# Antibody edits against a peptide methionine sulfoxide reductase

The binder covers a patch of β-strands and adjoining loops, mixing hydrophobic, polar and charged side chains, on peptide methionine sulfoxide reductase from Alphaproteobacteria.

Target sequence: MTKADELSAFLDILGKLPNGFVRGSYGGSAYGVTIDRSTGCTRLFARELGGRDIVSFNLYRTPVGEVHLRPCEMSSAKVIDFVRGFSADSAGAIPVAE

Starting antibody Fv: VH: QVQLVQSGAEVKKPGASVKVSCKASGYTFTNSFLHWVRQAPGQGLEWMGRINPNFGYPKYAPRLQDRVTMTRDTSTSTVYMELSSLRSEDTAVYYCARIDSNTAEGYWGQGTTVTVSS VL: DVVMTQSPLSLPVTLGQPASISCKSSQSFGEEDTLYHLHWFQQRPGQSPRRLIYKASKRMSGVPDRFSGSGSGTDFTLKISRVEAEDVGVYYCMQLLNGQWTFGQGTRLEIK

Folding the sequences together gives this model.
């Protein structure tokens, strides 16, 4: 799979994840993921439940359609791999309000 | 233009607490980590911890984790660092900072001097 | 835990001569697209730190081209090709890894 194919898959999967908080798994570990979407910006923060791992990034889309991935102090590969490998819990896609 | 503006200097007695603020001014209070770094007189830079200003979830340096609390107020674009049970060795300049590791963008606050003396 | 070790800790230099500062990480930097690239900071007397170099070798905007960074793996170097009076200060390397910052001890550059 090329890097362009990986980025395309990342964008497609990211676009299908629900807003707000969702639980799921990645690499055999449980993660809590929070996604916030606004005009031109998708923000994601994930943390390993019971562990120390985190995933954090901003994704900007300019008015002319350019996409800019901005990881928060971690590699682009890390955040792309996380989104491509994350499996959301189907029953918890829209959790009951807190 | 983006700036990080910190609260003013503090003088405290041992055993007290101090709360320093760091206000982001400019267009975007982003999903980038905001860090706190301190520097005692004549000493090097010491990382204290970070917080995600949008989501919270602070992480603290192990040496300080029992005494430091970082919080944020998204409505005012402000992050706070509170250090409790102050000792004379906590006398330092305290900086808030953020960087973008993938670009040349980065910002440091002007620093806040905290003096702990009897 | 990562430890960043700088040498020398004190660096007297004659004006116009080159200077070189070493920084060694206790952990290898394995990722090619990396957030834990080495960063270099300068702190002039009485001032806040400022970042000079990001991603081990890229200069920040406004940093003179006499500053250069190099290295990979665990060994990194900051070079100043011709030291000027305004270069006096303390230089720090810093590892950035998953939102955690680790500073070296600092290298004090002085004009002799």
């Amino acid at each position: 799979m090329t890097k362009a194919d990986e980025l395309s898959a990342f964008l497609d999967i990211l676009g299908k994840l629900p807003n707000g908080f969702v639980r799921g798994s990645y690499g055999g570990s449980a993660y809590g993921v929070t996604i916030d979407r606004s005009t031109g910006c998708t923000r994601l923060f994930a943390r390993e439940l019971g562990g120390r791992d985190i995933v954090s990034f901003n994704l900007y889309r300019t008015p002319v359609g350019e996409v800019h991935l901005r990881p928060c102090e971690m590699s682009s590969a890390k955040v792309i791999d996380f989104v491509r490998g994350f499996s959301a819990d189907s029953a918890g896609a829209i959790p009951v309000a807190e | 233009q983006v700036q990080l503006v910190q609260s003013g200097a503090e003088v405290k007695k041992p055993g007290a607490s101090v709360k320093v603020s760091c206000k982001a001014s400019g267009y975007t209070f982003t999903n980038s980590f905001l860090h706190w770094v301190r520097q005692a007189p004549g000493q090097g830079l010491e990382w204290m911890g970070r917080i995600n200003p949008n989501f919270g979830y602070p992480k603290y340096a192990p040496r300080l984790q029992d005494r430091v609390t970082m919080t944020r107020d998204t409505s005012t674009s402000t992050v706070y660092m509170e250090l409790s049970s102050l000792r004379s060795e906590d006398t330092a300049v305290y900086y808030c900072a953020r960087i973008d590791s993938n670009t040349a963008e980065g910002y440091w606050g002007q620093g806040t001097t905290v003096t702990v003396s009897s | 835990d990562v430890v960043m070790t700088q040498s020398p800790l004190s660096l007297p230099v004659t004006l116009g001569q080159p200077a070189s500062i070493s920084c060694k990480s206790s952990q290898s930097f394995g990722e090619e697209d990396t957030l834990y690239h080495l960063h270099w900071f300068q702190q002039r007397p009485g001032q806040s730190p400022r970042r000079l170099i990001y991603k081990a070798s890229k200069r920040m905007s406004g940093v003179p081209d006499r500053f250069s960074g190099s290295g990979s793996g665990t060994d990194f170097t900051l070079k100043i090709s011709r030291v000027e009076a305004e270069d006096v200060g303390v230089y720090y390397c810093m590892q950035l890894l998953n939102g955690q910052w680790t500073f070296g001890q600092g290298t004090r550059l002085e004009i002799k």

All structures and binding effects here are computed predictions, not measurements. Binder residues carry H: or L: for the heavy or light chain, target residues have no prefix, and numbering is sequential along each chain. Each mutant is made from, and compared with, the best design so far; an edit carries forward only where stated.

## 1. H:F33V

Problem: What does H:F33V, a smaller hydrophobic residue in CDR-H1, do?

Solution: The mutant is predicted to bind far more weakly. Phenylalanine lies against F45, I54, C72 and E73, whereas valine only grazes the last two, and the binder shifts. Valine probably cannot fill the ring's space.

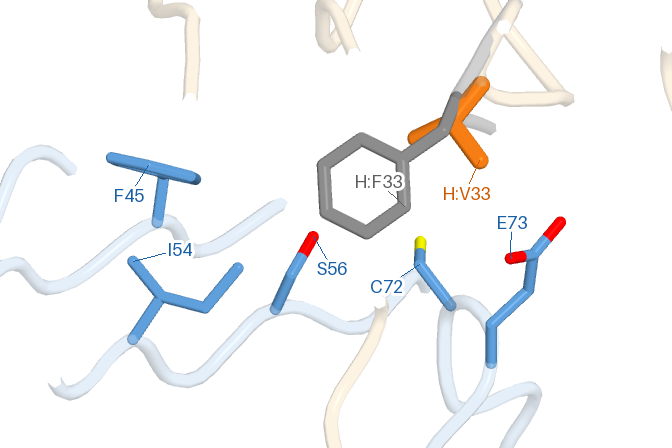
H:F33V near F45, I54, C72 and E73, with the old side chain gray, the new one orange and target residues blue. The close-ups each come from a single predicted structure, whose polar contacts are dashed; the description keeps to bonds found in a majority of the models.

## 2. H:Y57L

Problem: How does H:Y57L, an aromatic-to-aliphatic edit in CDR-H2, fare?

Solution: Predicted affinity is about the same. Tyrosine touches F45 and R47, while leucine keeps only F45. Hydrophobic contact with F45 may be enough here.

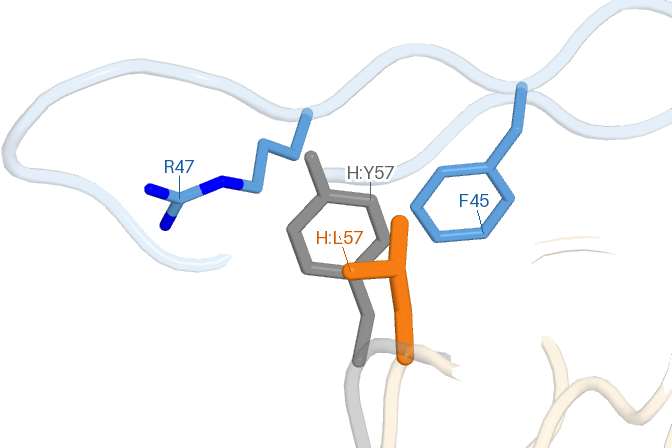
H:Y57L beside target F45 and R47.

## 3. L:L35I

Problem: What follows from L:L35I, which moves a side-chain branch in CDR-L1?

Solution: Predicted affinity hardly changes. Neither isomer holds a steady contact with the target in this comparison, which probably explains the tolerance.

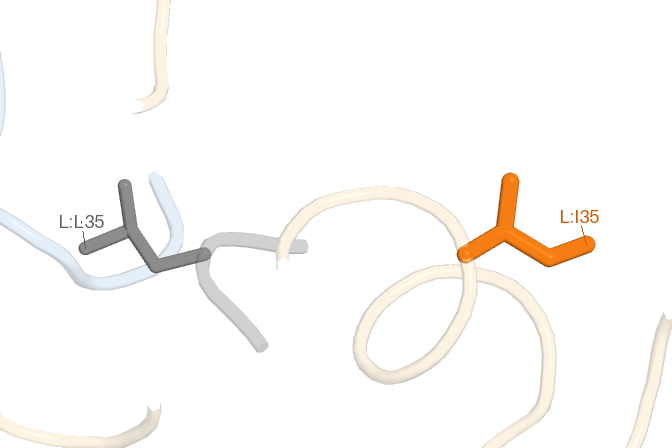
L:L35I, with the old binder overlaid on the new pose.

## 4. L:G99K

Problem: What happens when L:G99K puts lysine in CDR-L3?

Solution: Predicted affinity decreases. Glycine's backbone hydrogen bond to the E73 backbone disappears, as does contact between H:F33 and I54. Lysine reaches M74 but sits near the positive K78, so repulsion may add to the cost.

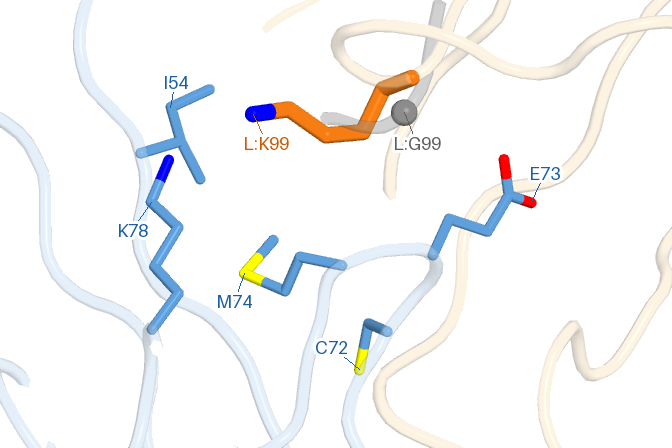
L:G99K with target E73, M74 and K78.

## 5. H:R50I

Problem: How does H:R50I, removing a charge from CDR-H2, affect binding?

Solution: Predicted affinity decreases sharply, and the mutant has no reliable placement on the target. Arginine only brushes I54, so direct contacts do not explain the loss. It may support neighbouring binder residues.

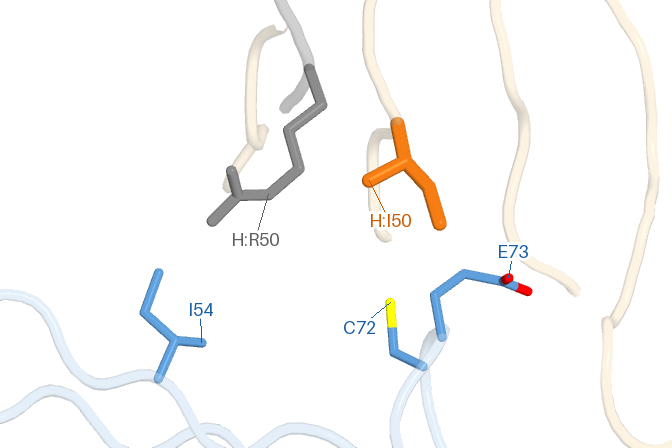
H:R50I near target I54, C72 and E73.

## 6. H:H35D

Problem: What comes of H:H35D, an acidic edit in CDR-H1?

Solution: This mutant is predicted to bind much more weakly. Histidine rests against E73 and hydrogen-bonds to it; with aspartate, the bound arrangement is uncertain. A carboxylate here would probably repel the glutamate.

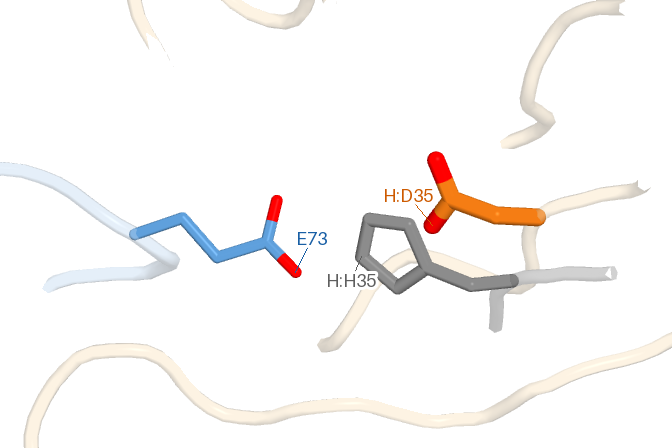
H:H35D beside target E73.

## 7. L:N98M

Problem: What does L:N98M, a longer and less polar residue in CDR-L3, change?

Solution: Predicted affinity increases, and the edit is carried forward. Asparagine's backbone hydrogen bond to E73 gives way to methionine packing against R52 and D53, plausibly along their nonpolar carbons. H:S101 also gains a hydrogen bond to the E73 backbone and H:F55 reaches I35, so some benefit may be indirect.

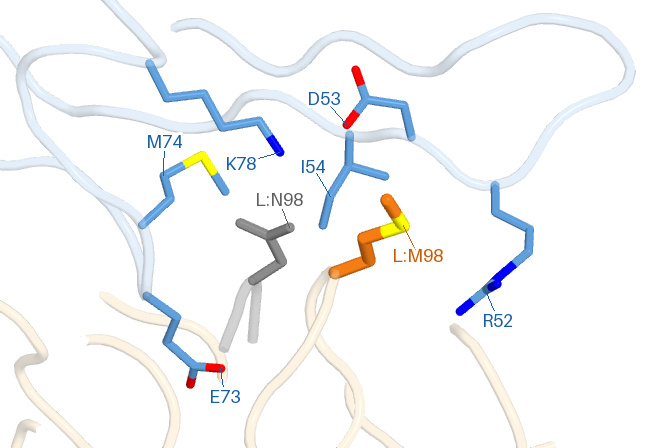
L:N98M with target R52, D53 and E73.

## 8. H:N52D

Problem: How does H:N52D, turning a CDR-H2 amide into an acid, fare?

Solution: Predicted affinity decreases greatly, leaving no dependable model of the complex. Asparagine makes only glancing contact with F45 and S56. Aspartate is similar in size, so the likely cost is a partly buried charge or a lost hydrogen-bond donor.

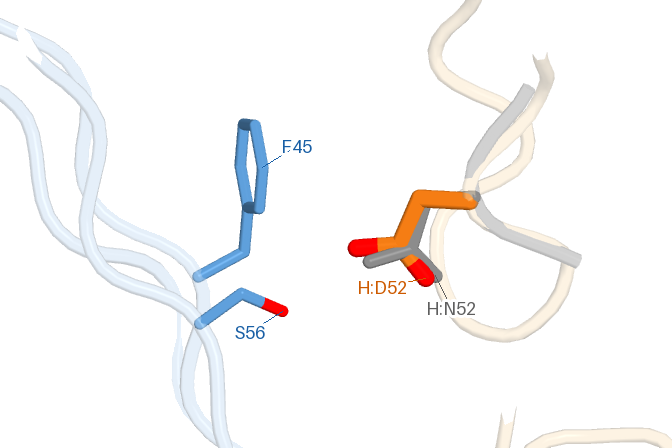
H:N52D overlaid on the earlier pose, near target F45 and S56.

## 9. H:F33Y

Problem: What happens when H:F33Y adds a hydroxyl to the CDR-H1 ring?

Solution: The antibody is predicted to bind more weakly. Tyrosine keeps I54 and E73 and adds C72, but loses F45, while H:S101 loses its bond to the E73 backbone. The hydroxyl may keep the ring from seating as before.

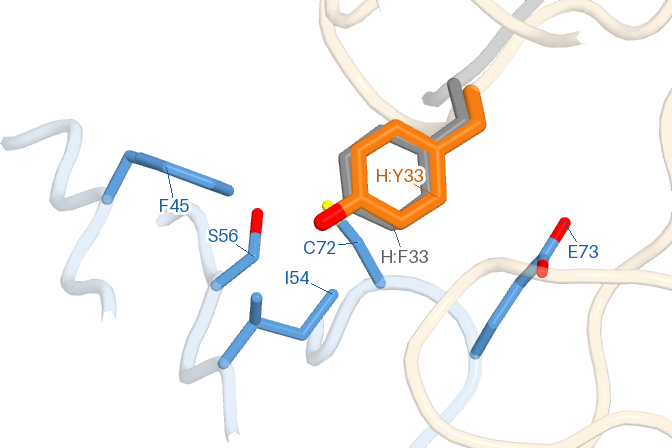
H:F33Y among target F45, I54, C72 and E73.

## 10. H:F33R

Problem: What about H:F33R, a positive charge at the same position?

Solution: A large decrease in predicted affinity follows. Phenylalanine contacts F45, I54 and E73, but the arginine mutant cannot be placed with confidence. Together with valine and tyrosine, this suggests a site suited to a nonpolar ring, despite the nearby acid.

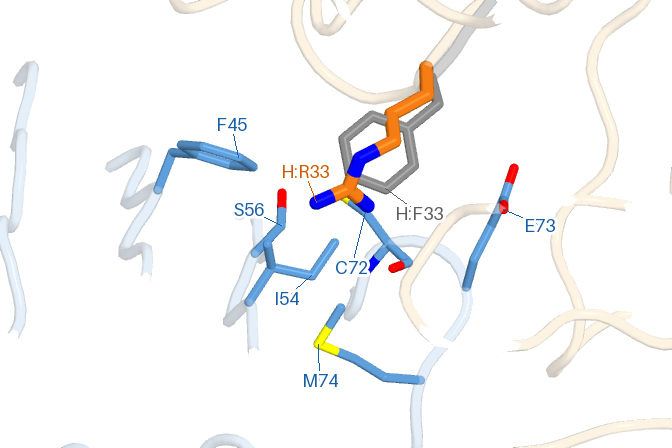
H:F33R overlaid on the earlier pose, with target F45, I54 and E73.

## 11. H:D100E

Problem: What is the effect of H:D100E, lengthening an acid in CDR-H3?

Solution: The mutant is predicted to bind far more weakly. Aspartate forms a salt bridge with R70, whereas glutamate yields no trustworthy complex. Since the charge is unchanged, the extra methylene probably disturbs the bridge's geometry or the loop's shape.

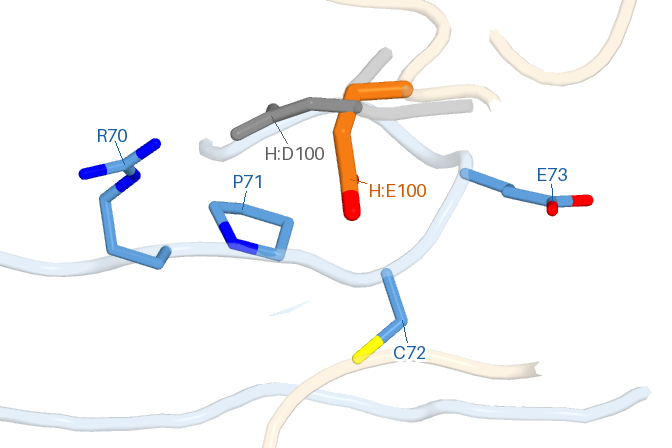
H:D100E overlaid on the earlier pose, near target R70, P71, C72 and E73.

## 12. H:S101H

Problem: How does CDR-H3 respond to the ring introduced by H:S101H?

Solution: Predicted affinity decreases. Serine hydrogen-bonds to the backbones of E73 and M74; histidine touches both residues but bonds only to M74. L:Y36 also loses its bond to M74, and a new one from H:N102 apparently does not compensate.

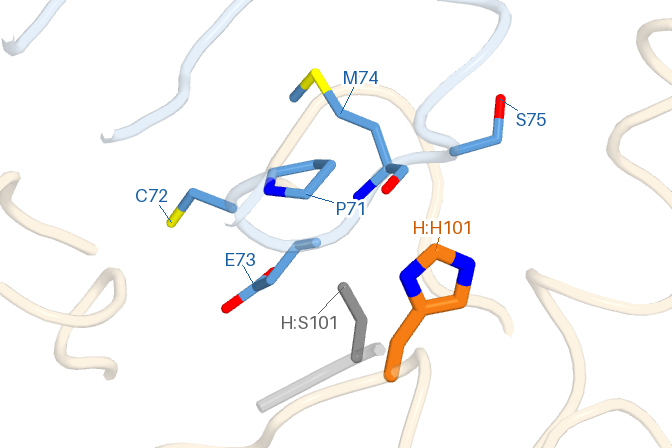
H:S101H beside target E73, M74 and S75.

## 13. H:F55V

Problem: What results from H:F55V, shrinking a CDR-H2 side chain?

Solution: Predicted affinity decreases steeply. Phenylalanine spans T34, I35 and D36 on one strand and R43, L44 and F45 on another. With valine, the binder's position is uncertain, probably because so short a side chain cannot cover this surface.

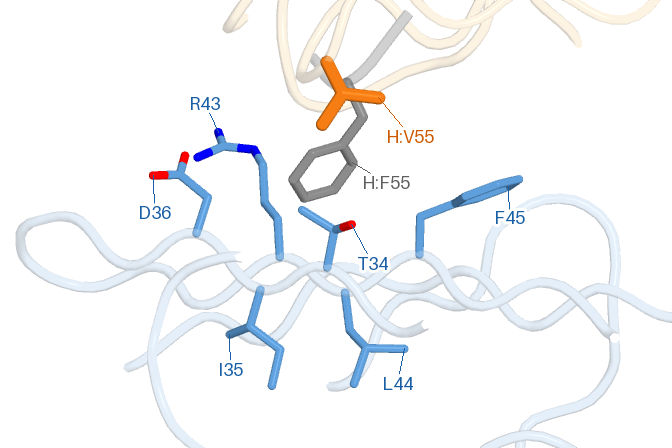
H:F55V overlaid on the earlier pose, with target T34, D36, R43 and F45.

## 14. L:G30N

Problem: What does L:G30N, replacing a CDR-L1 glycine, do?

Solution: The mutant is predicted to bind more tightly and becomes the best design so far. Neither residue steadily touches the target, so local contacts offer no explanation. Elsewhere, a backbone hydrogen bond to N58 passes from H:N31 to H:T30, H:N31 settles against Y60, and H:N102 loses its bond to P71.

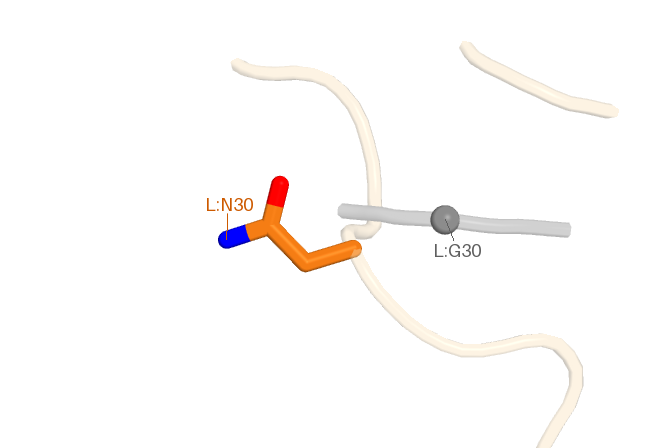
L:G30N, with the old binder overlaid on the new pose.

## 15. H:Y57Q

Problem: How does H:Y57Q, putting an amide in CDR-H2, compare?

Solution: It is predicted to bind more weakly. Glutamine keeps contact with F45 but lacks the hydrogen bond tyrosine now makes to T34. Given leucine's earlier tolerance, reduced hydrophobicity beside F45 may also matter.

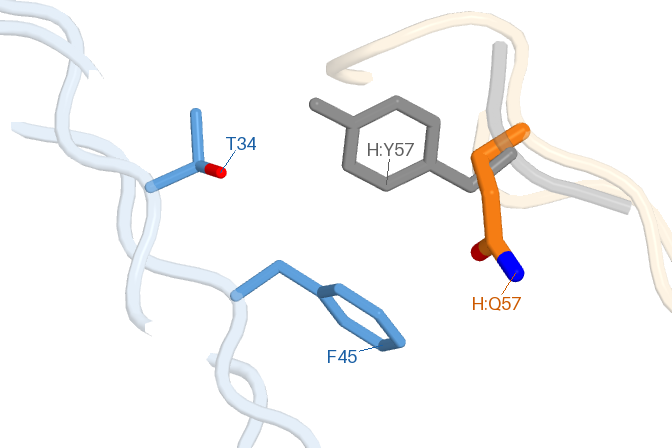
H:Y57Q beside target T34 and F45.

## 16. H:S101R

Problem: What follows when H:S101R puts a long cation in CDR-H3?

Solution: Predicted affinity decreases greatly. Serine bonds to the E73 backbone, while arginine leaves the binding arrangement unresolved. As with histidine, the likely difficulty is bulk close to the target's main chain.

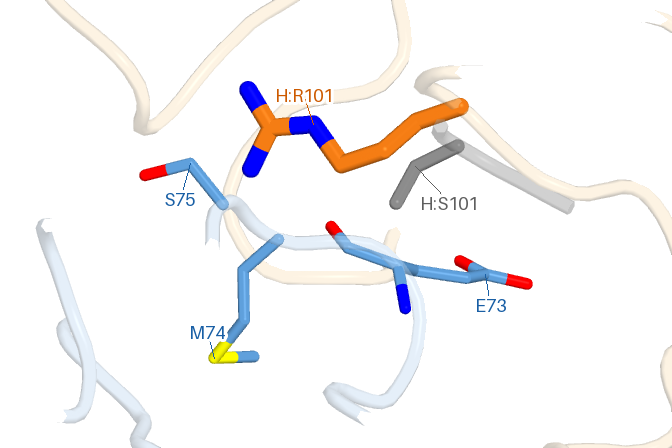
H:S101R overlaid on the earlier pose, near target E73, M74 and S75.

## 17. H:T30Q

Problem: What does H:T30Q, a longer polar residue in CDR-H1, change?

Solution: Predicted affinity stays roughly level, so threonine remains. Glutamine adds contact with R43 and preserves the hydrogen bond to N58. That bond uses the binder's backbone, which may explain why either side chain serves.

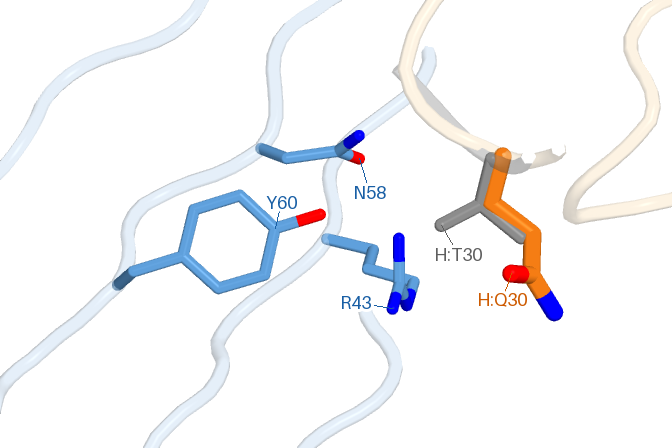
H:T30Q with target R43, N58 and Y60.

## 18. H:N52Y

Problem: How does H:N52Y, adding a ring to CDR-H2, fare?

Solution: The mutant is predicted to bind more weakly. Tyrosine presses against F45 and S56, which asparagine only skims, and hydrogen-bonds to S56. However, the binder shifts, separating H:F33 from S56 and H:F55 from L44. The new ring appears to gain contacts at its neighbours' expense.

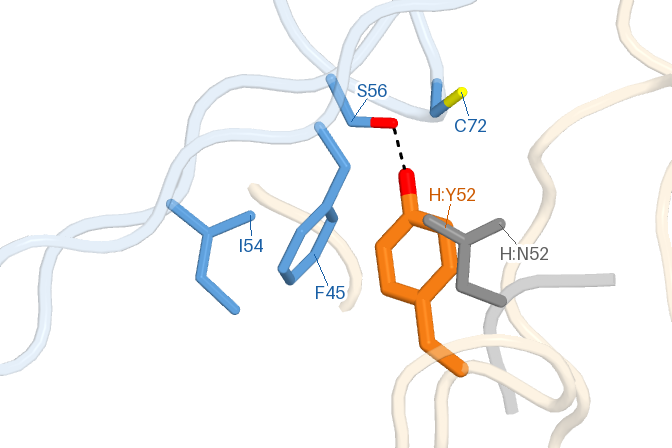
H:N52Y near target F45, I54 and S56.

## The overall best design

The best design combines L:N98M and L:G30N and is predicted to bind far more tightly than the start, with a confidently modelled interface.

Final sequence: VH: QVQLVQSGAEVKKPGASVKVSCKASGYTFTNSFLHWVRQAPGQGLEWMGRINPNFGYPKYAPRLQDRVTMTRDTSTSTVYMELSSLRSEDTAVYYCARIDSNTAEGYWGQGTTVTVSS VL: DVVMTQSPLSLPVTLGQPASISCKSSQSFNEEDTLYHLHWFQQRPGQSPRRLIYKASKRMSGVPDRFSGSGSGTDFTLKISRVEAEDVGVYYCMQLLMGQWTFGQGTRLEIK

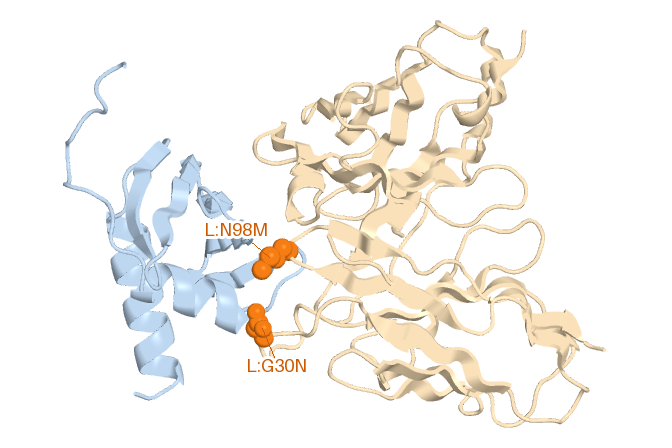
The final complex, with the target pale blue, the binder pale orange and side chains that differ from the start as orange spheres.

## What this target wants from a binder

On the strands, the predictions favor phenylalanine at both H:33, against F45 and I54, and H:55, across T34–D36 and R43–F45. Beside F45, H:57 appears to suit a side chain with hydrophobic bulk, such as tyrosine or leucine.

In the loop, E73 is surrounded by hydrogen bonds from H:H35 and L:W101, packing from L:L96, and the small H:S101 at its backbone. The predictions also favor aspartate at H:100 near R70, methionine at L:98 against R52 and D53, and glycine at L:99. H:R50, H:N52 and L:N30 are preferred despite little or no direct contact.

The predictions argue against shrinking either phenylalanine, making H:33 polar, putting acids at H:35 or H:52, replacing H:R50 with isoleucine, placing lysine near K78, or enlarging H:52, H:100 or H:101.